Q: The target is a DUF1488 domain-containing protein from Paraburkholderia aspalathi: MEIVFPTPDAVSFEDGHAVFDAIVDGEPVNCLITEGALSAAALVDHIIPRKEAFSIGRSSIFEAVTRILKASPGVPVVLTWADLTMASVSAS

The starting antibody Fv, numbered sequentially along its heavy (HC) and light (LC) chains, is: VH: DVQLKQSGSSLVQPSQSLSVTCTVSGFSLTDYVVHWVRQSPGKGLEWLGVILRDGRALYNAAFISRLSITKDNSKSQVFFKMNSLQARDTAIYYCARYYHIPTIPIGMDYWGQGTSVTVSS VL: DIQVTQTPSSLSASLGGKVTITCKTSQDIYNRLAWYQHKPGKGPRLLIHYASTLQPGIPSRFSGSGSGRDYSFSISNLEPEDIATYYCLQDDRGITFGGGTKLEIK

Folding the sequences together gives this model.
Amino acid sequence: MEIVFPTPDAVSFEDGHAVFDAIVDGEPVNCLITEGALSAAALVDHIIPRKEAFSIGRSSIFEAVTRILKASPGVPVVLTWADLTMASVSAS
Amino acid sequence: DVQLKQSGSSLVQPSQSLSVTCTVSGFSLTDYVVHWVRQSPGKGLEWLGVILRDGRALYNAAFISRLSITKDNSKSQVFFKMNSLQARDTAIYYCARYYHIPTIPIGMDYWGQGTSVTVSS
Amino acid sequence: DIQVTQTPSSLSASLGGKVTITCKTSQDIYNRLAWYQHKPGKGPRLLIHYASTLQPGIPSRFSGSGSGRDYSFSISNLEPEDIATYYCLQDDRGITFGGGTKLEIK
């Protein structure tokens, strides 16, 4: 499975969440990162701009989206606070 | 078998501190996180915070100034401390395991027996 | 913070009947909503996660539905063991419980 993530300027920010397409084996899959997930990924205890939160948390977000896409290929992804804080670890 | 067993005191004077130890078995604190929730007569269930796998804690903003959650993975223990208790803090305090499977968060599936706390006036 | 409004605060219903409880949130929570049953002297019991998915061992007379900001929970064929307080919970942005619904059976 080959996954290509967008450049920063291809990520849109709508109503507090981030939206982009991941290219999975040549096909676009929509990804929505909730405002709660952005806060969790940025690892901060205060409000910051959404673009900044995404930039800080980019690797955590892409790693989590990768795991979800491997488990459910071709299915649109919604990444939530719970996905990053409660369920982001091993397959055990 | 998954179990969470709670200890700690049940009667607290105003402005004093509450300490509760939650001892877990049947799972590792490196694999699952533990939440704290209280049940009060006037407010029902209220989330207090969570101790994450890596040892950081996240708190309900209303409690962050007086709440501390820590753990010892080798002893399978989670430690809850709340300072400056008042009458409104009279409640039953629970620890709970948050269950997940790979990539899928589920919810709090196993709960401790509860610690009844009364703050006398 | 996300507000969770649960209605009604109490219900009274007959054995064998059906009840419905609703939860509304101040923001879209992307189906990150769970339903818990709480009886005195015990910890809460997880019934439903992800808005509609029944936990193992929970009878199919319990059901959940909804999306976005509006969620519903129903119990059909009410039994005496269903006397409890029911709570919804969101976990998209921290954790917030609804105010609870106390169910009585006449």
């Amino acid at each position: 499975m080959e996954i290509v993530f967008p450049t920063p300027d291809a990520v849109s920010f709508e109503d507090g969440h981030a939206v982009f397409d991941a290219i999975v084996d040549g096909e676009p899959v929509n990804c929505l990162i909730t405002e709660g997930a952005l806060s969790a990924a940025a690892l901060v205890d205060h409000i910051i701009p959404r673009k900044e939160a995404f930039s800080i948390g980019r690797s955590s977000i892409f790693e989590a989206v990768t795991r979800i896409l491997k488990a459910s290929p071709g299915v649109p992804v919604v990444l939530t606070w719970a996905d990053l804080t409660m369920a982001s670890v091993s397959a055990s | 078998d998954v179990q969470l067993k709670q200890s700690g005191s049940s009667l607290v004077q105003p402005s004093q501190s509450l300490s509760v130890t939650c001892t877990v078995s049947g799972f590792s604190l490196t694999d699952y996180v533990v939440h704290w929730v209280r049940q009060s007569p006037g407010k029902g269930l209220e989330w207090l915070g969570v101790i994450l796998r890596d040892g950081r804690a996240l708190y309900n903003a209303a409690f962050i100034s007086r709440l501390s959650i820590t753990k010892d993975n080798s002893k399978s223990q989670v430690f809850f401390k709340m300072n400056s208790l008042q009458a409104r803090d009279t409640a039953i305090y629970y620890c709970a395991r948050y269950y997940h499977i790979p990539t899928i968060p589920i919810g709090m599936d196993y709960w401790g027996q509860g610690t009844s706390v009364t703050v006398s006036s | 913070d996300i507000q969770v409004t649960q209605t009604p605060s109490s219900l009274s219903a007959s054995l064998g009947g059906k009840v419905t409880i609703t939860c509304k949130t101040s923001q879209d929570i992307y189906n990150r909503l769970a339903w818990y049953q709480h009886k005195p002297g015990k910890g809460p019991r997880l019934l439903i996660h992800y808005a509609s998915t029944l936990q193992p061992g929970i009878p199919s007379r319990f059901s959940g539905s909804g999306s976005g900001r509006d969620y519903s929970f129903s119990i059909s064929n009410l039994e005496p063991e269903d006397i409890a307080t029911y709570y919804c919970l969101q976990d998209d942005r921290g954790i917030t419980f609804g105010g609870g619904t106390k169910l009585e059976i006449k």

A: All structures and binding effects described here are computer predictions, not laboratory measurements.

Q: What do HC H100S and I101V do in CDR-H3?

A: Predicted affinity is essentially unchanged, so the starting design remains the incumbent. HC His100 lies against target Met86 and Ala87; serine gives up Met86 but hydrogen-bonds to the target's Ser88 backbone, perhaps an even trade. HC Val101 loses only a faint touch on Ala87.

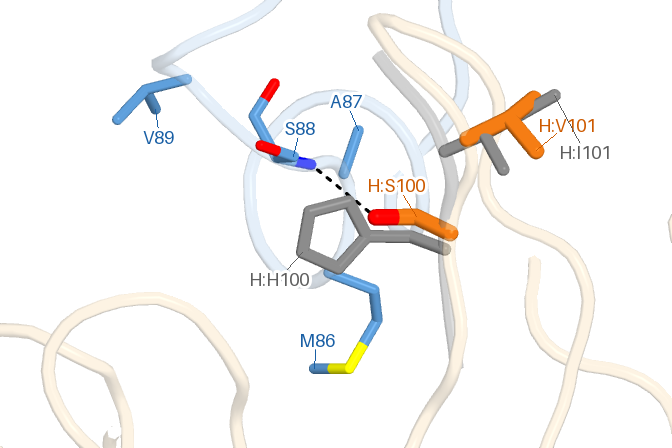
HC H100S and I101V near target Met86, Ala87 and Ser88, with old side chains gray, new ones orange and target residues blue. Each close-up shows one of several predicted models, with close polar atoms joined by dashes; only those that persist from model to model count as bonds in the text.

Q: How about HC T103P with LC R32N?

A: The predicted effect is strongly negative. HC Thr103 rests against target Arg67, and LC Arg32, in CDR-L1, against target Thr80. The variant cannot be placed reliably, so its contacts are unknown, though proline might distort CDR-H3.

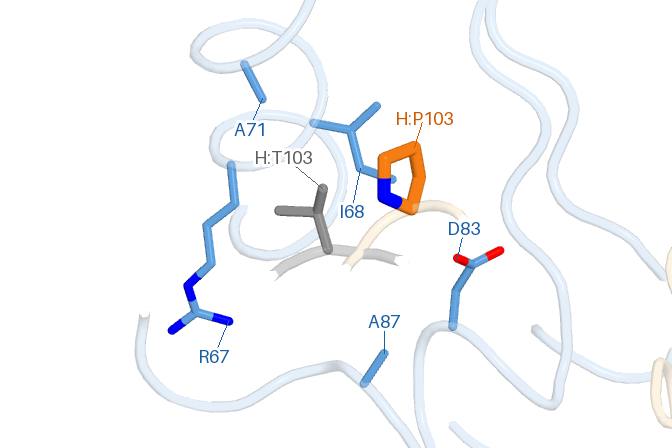
HC T103P, overlaid on the incumbent's pose, near target Arg67, Ile68 and Ala71.

Q: And LC D92S with G94K, in CDR-L3?

A: Predicted affinity increases, making this the incumbent. LC Ser92 keeps the backbone hydrogen bond with target Trp81 but loses aspartate's bond to Thr34 and its packing there and at Thr80. LC Asp91 also loses its backbone bond with target Ala82. However, LC Lys94 lies against Trp81, which glycine only grazed. Its long hydrocarbon stem may suit that ring, though neither swap is tested alone.

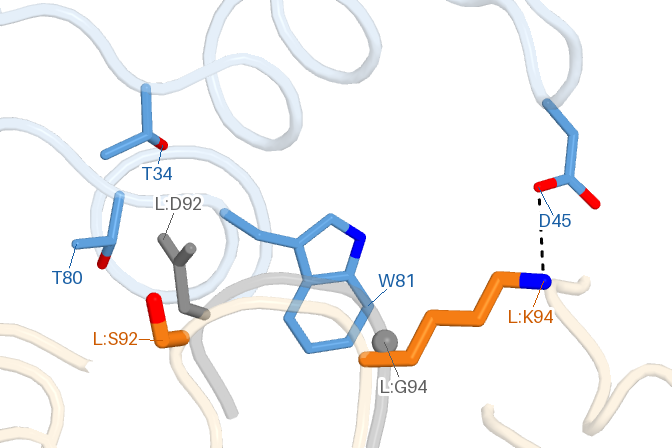
LC D92S and G94K near target Thr34, Thr80 and Trp81.

Q: What comes of HC D54G with LC Y30L?

A: This variant scores far below the incumbent in the prediction. HC position 54, in CDR-H2, makes no lasting contact either way. LC Tyr30, in CDR-L1, covers target Thr34 and Val78, which the smaller leucine hardly reaches. The pose shifts, bringing CDR-H1 to target Ser88 and Val89 but costing contacts with Met86 and Arg67.

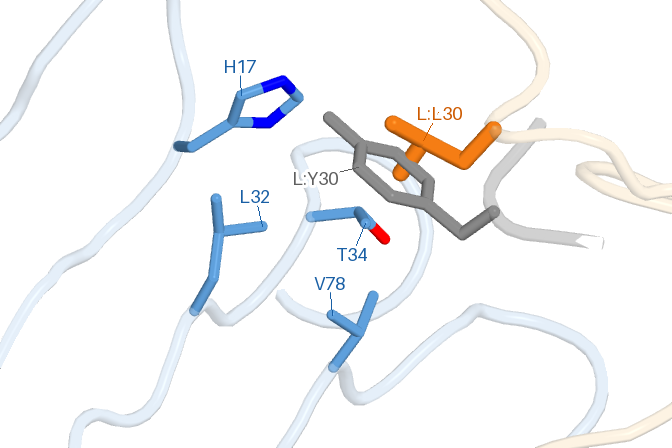
LC Y30L near target His17, Leu32, Thr34 and Val78.

Q: What about HC P102R and T103I with LC R32Y?

A: The combination is computed to be highly unfavorable, with no trustworthy pose. In the incumbent, HC Pro102 skims target Ala87 and Ser88, and HC Thr103 meets Arg67. LC Arg32 touches target Thr80, hydrogen-bonds to the Val78 backbone and forms a salt bridge with Asp83. Tyrosine cannot supply that charge, but any of the swaps could be responsible.

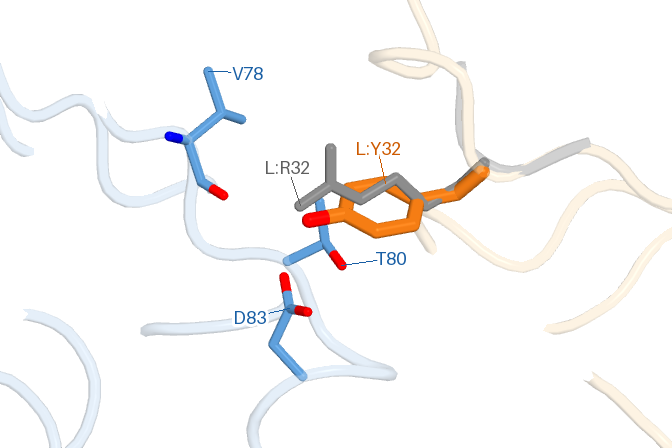
LC R32Y, overlaid on the incumbent's pose, near target Val78, Thr80 and Asp83.

Q: How do HC L52F and Y98M fare?

A: Predicted affinity decreases sharply. HC Leu52, in CDR-H2, brushes target Thr85 and Met86, while HC Tyr98, in CDR-H3, sits against Met86. Adding one ring and removing another may reshape the space for that methionine, but the variant's placement is too uncertain to tell.

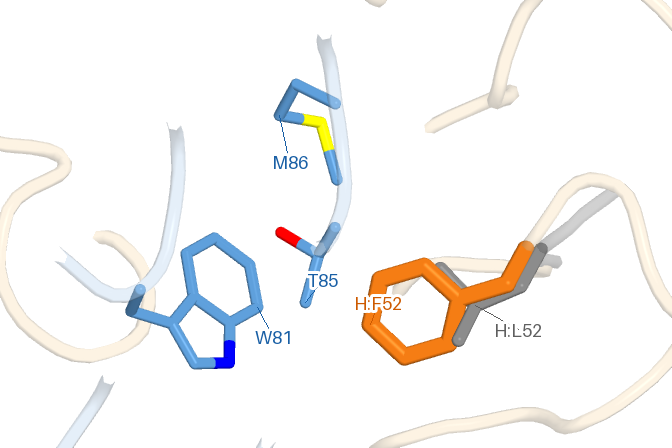
HC L52F, overlaid on the incumbent's pose, near target Trp81, Thr85 and Met86.

Q: And HC L58Y with LC Y30T?

A: The predicted effect is negative. In CDR-H2, HC Tyr58 keeps leucine's contact with target Trp81 and adds Asp45. LC Thr30 holds target Val78 but loses Thr34. The pose again shifts toward target Ser88 and Val89, shedding contacts with Arg67, Ala82 and Met86. Both shifted variants lack LC Tyr30, suggesting that its ring helps position the antibody.

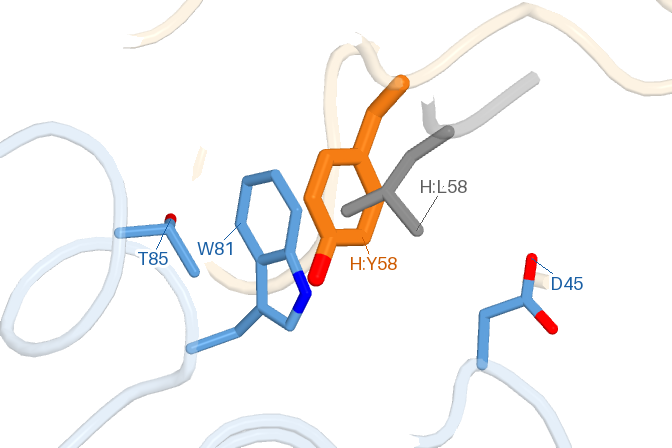
HC L58Y near target Asp45, Trp81 and Thr85.

Q: What happens with HC D31S and I101T plus LC K94G?

A: In the prediction, it scores below the incumbent. HC position 31, in CDR-H1, stays clear of the target, and HC position 101 still only grazes target Ala87. LC Gly94 gives up lysine's packing against target Trp81. That is the likeliest cause, despite gains elsewhere at target Ile68, Thr80 and Ala82.

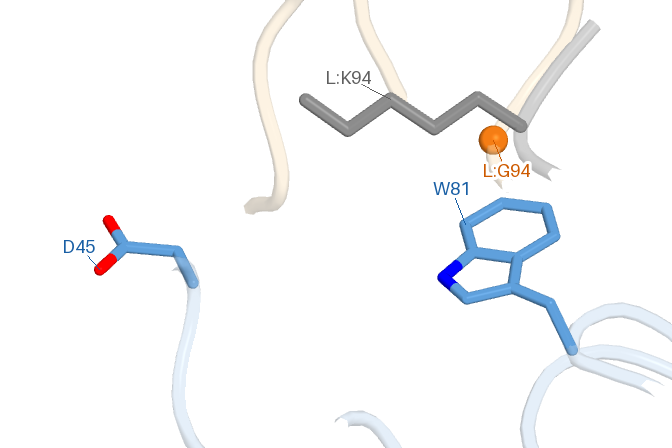
LC K94G near target Asp45 and Trp81.

Q: How about HC R53S with LC R32E and I95P?

A: This set is computed to be favorable and becomes the incumbent. In CDR-L3, LC Pro95 settles against target Trp81, which isoleucine only brushed, and HC His35 and Trp47 now meet that ring too. HC Ser53 loses arginine's hydrogen bond to the target's Met86 backbone. LC Glu32 hydrogen-bonds to target Thr80, but forfeits the Val78 bond and replaces the Asp83 salt bridge with a like-charge pairing. Better enclosure of Trp81 may outweigh those costs.

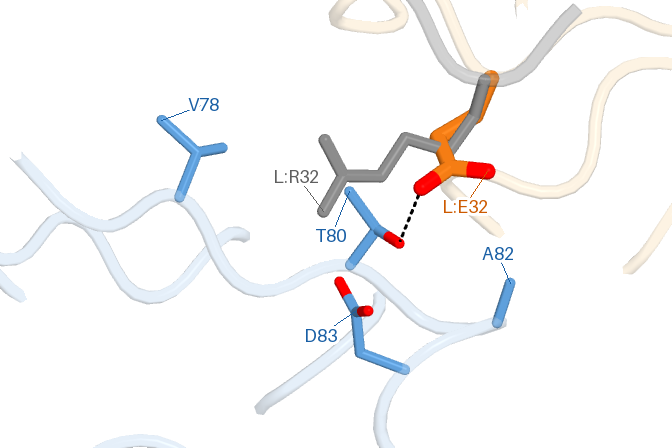
LC R32E near target Val78, Thr80 and Asp83.

Q: What do HC H100V and P105Y do?

A: Predicted affinity decreases steeply, and no dependable pose emerges. HC His100 lies against target Met86 and Ala87, and HC Pro105 against Ala82, Asp83 and Met86. Valine has less reach than histidine, and tyrosine may not fit where the compact proline does.

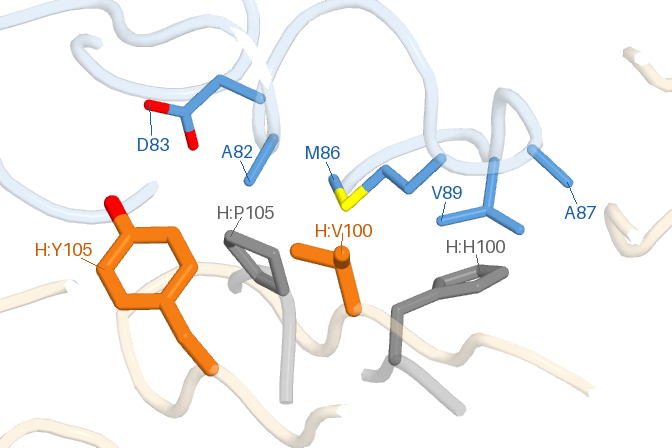
HC H100V and P105Y, overlaid on the incumbent's pose, near target Ala82, Asp83, Met86 and Ala87.

Q: And HC Y98R with LC S92T?

A: The predicted effect is heavily negative, with the binding mode unresolved. HC Tyr98 lightly touches target Ala82 and Met86, nonpolar neighbors that may suit arginine poorly. LC Ser92 sits against target Thr80 and shares a backbone hydrogen bond with Trp81, which threonine's extra methyl could disturb.

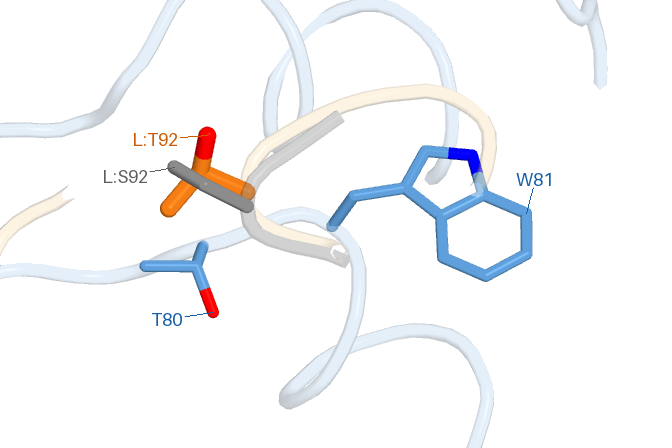
LC S92T near target Thr80 and Trp81.

Q: What comes of HC L58M with I101T?

A: The variant scores above the incumbent in the prediction and replaces it. HC Met58 keeps leucine's contacts with target Leu43 and Trp81 and also reaches Ala40, so a longer, flexible chain seems to suit this nonpolar patch. HC Thr101 only skims target Met86, as isoleucine did, but could influence the loop: the HC Pro102 backbone now hydrogen-bonds to target Arg67. LC Tyr30 also gains target Leu32, while HC Val33 loses Met86.

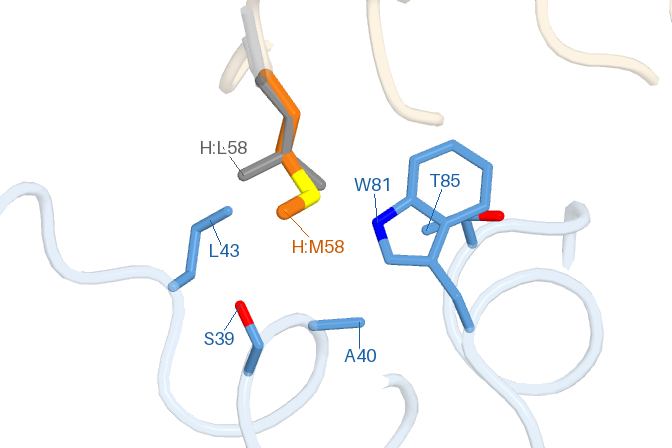
HC L58M near target Ala40, Leu43 and Trp81.

Q: What about HC P105Y with LC Y30D?

A: The pair is computed to be very unfavorable and yields no reliable pose. It removes HC Pro105 from target Ala82, Asp83 and Met86. It also removes LC Tyr30, which hydrogen-bonds to target His17 and covers Leu32, Thr34 and Val78. A short, charged aspartate seems ill suited to that largely nonpolar surface.

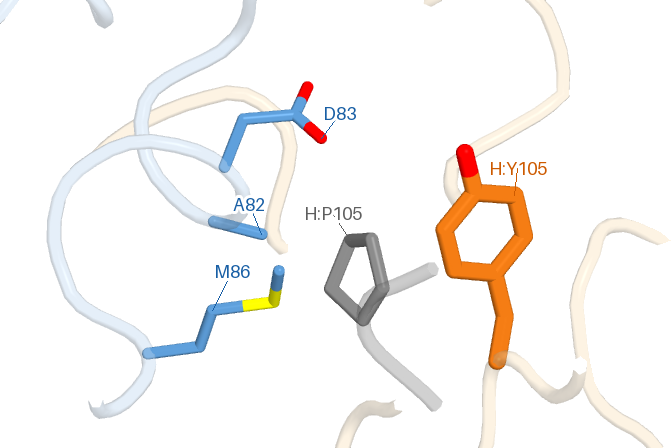
HC P105Y, overlaid on the incumbent's pose, near target Ala82, Asp83 and Met86.

Q: How do HC S53A, Y98D and I104T fare?

A: Predicted affinity decreases greatly. HC Ala53 meets target Val89, where serine skimmed Ala87 and Ser88. HC Asp98 grazes target Met86 instead of tyrosine's Ala82, and HC Thr104 loses isoleucine's light touch on Met86. Nearby, HC His100 trades target Met86 and Ala87 for Ala82. These small direct changes hardly explain the drop, although Tyr98 may support the shape of CDR-H3.

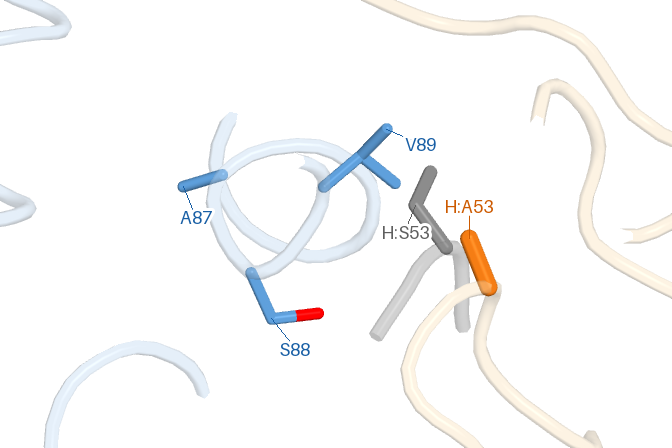
HC S53A near target Ala87, Ser88 and Val89.

Q: And HC T103F with P105N?

A: The predicted effect is strongly negative. HC Phe103 keeps target Arg67 but exchanges Ile68 for Lys70 and Ala71. HC Asn105 keeps target Ala82 and hydrogen-bonds to Asp83, but loses Met86. The bond from HC Pro102 to target Arg67 disappears, as does LC Tyr30's contact with target Leu32. The new contacts apparently cannot replace the snug fit of threonine and proline.

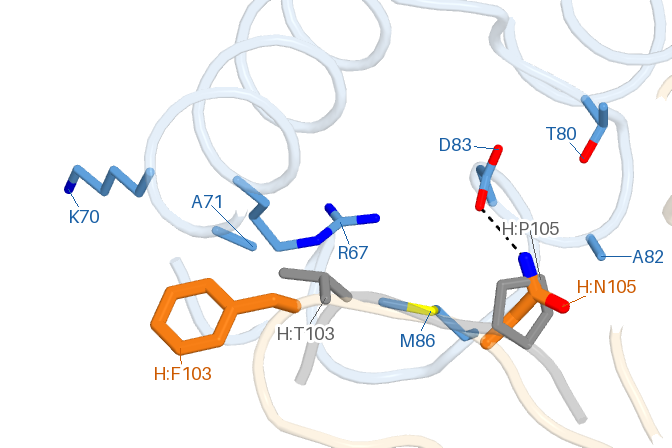
HC T103F and P105N near target Arg67, Lys70, Ala71, Ala82, Asp83 and Met86.

Q: Which design is best overall?

A: The incumbent carrying HC R53S, L58M and I101T with LC R32E, D92S, G94K and I95P. Its predicted affinity is far above that of the starting design, and its interface is confidently modelled. Its sequence is: VH: DVQLKQSGSSLVQPSQSLSVTCTVSGFSLTDYVVHWVRQSPGKGLEWLGVILSDGRAMYNAAFISRLSITKDNSKSQVFFKMNSLQARDTAIYYCARYYHTPTIPIGMDYWGQGTSVTVSS VL: DIQVTQTPSSLSASLGGKVTITCKTSQDIYNELAWYQHKPGKGPRLLIHYASTLQPGIPSRFSGSGSGRDYSFSISNLEPEDIATYYCLQDSRKPTFGGGTKLEIK

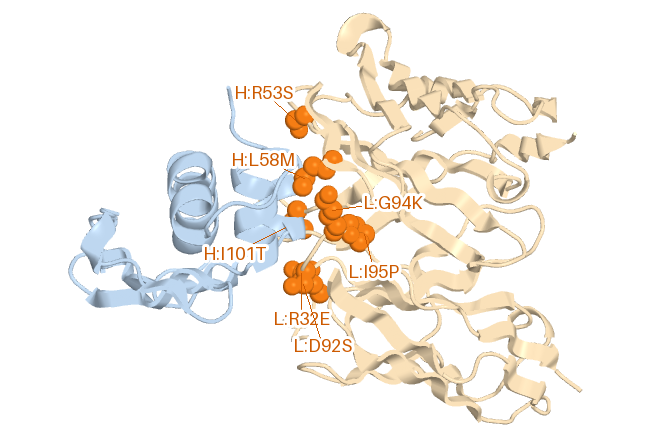
The final complex, with the target pale blue, the binder pale orange and side chains that differ from the start as orange spheres.

Q: What does this target want from a binder?

A: The predictions favor enclosing target Trp81 with rings and hydrocarbon chains: HC His35, Trp47, Val50 and Met58, and LC Lys94 and Pro95. Flexible HC Met58 also reaches target Ala40 and Leu43. A small LC Ser92 and its neighbor Asp91 pair backbones with target Trp81 and Ala82, while LC Glu32 hydrogen-bonds to Thr80, tolerated despite nearby Asp83.

They also favor an aromatic hydrogen bonder, LC Tyr30, over target His17, Leu32, Thr34 and Val78. In CDR-H3, they favor compact HC Thr103 against target Arg67 and Ile68, and HC Pro105 against Ala82, Asp83 and Met86, with HC His100 covering Met86 and Ala87.

The swaps to avoid are those that shrink LC Tyr30, strip LC Lys94 of its side chain, or replace HC Tyr98, Thr103 or Pro105. Every variant containing one has lower predicted affinity, though each carries other swaps too, so individual contributions remain inferences.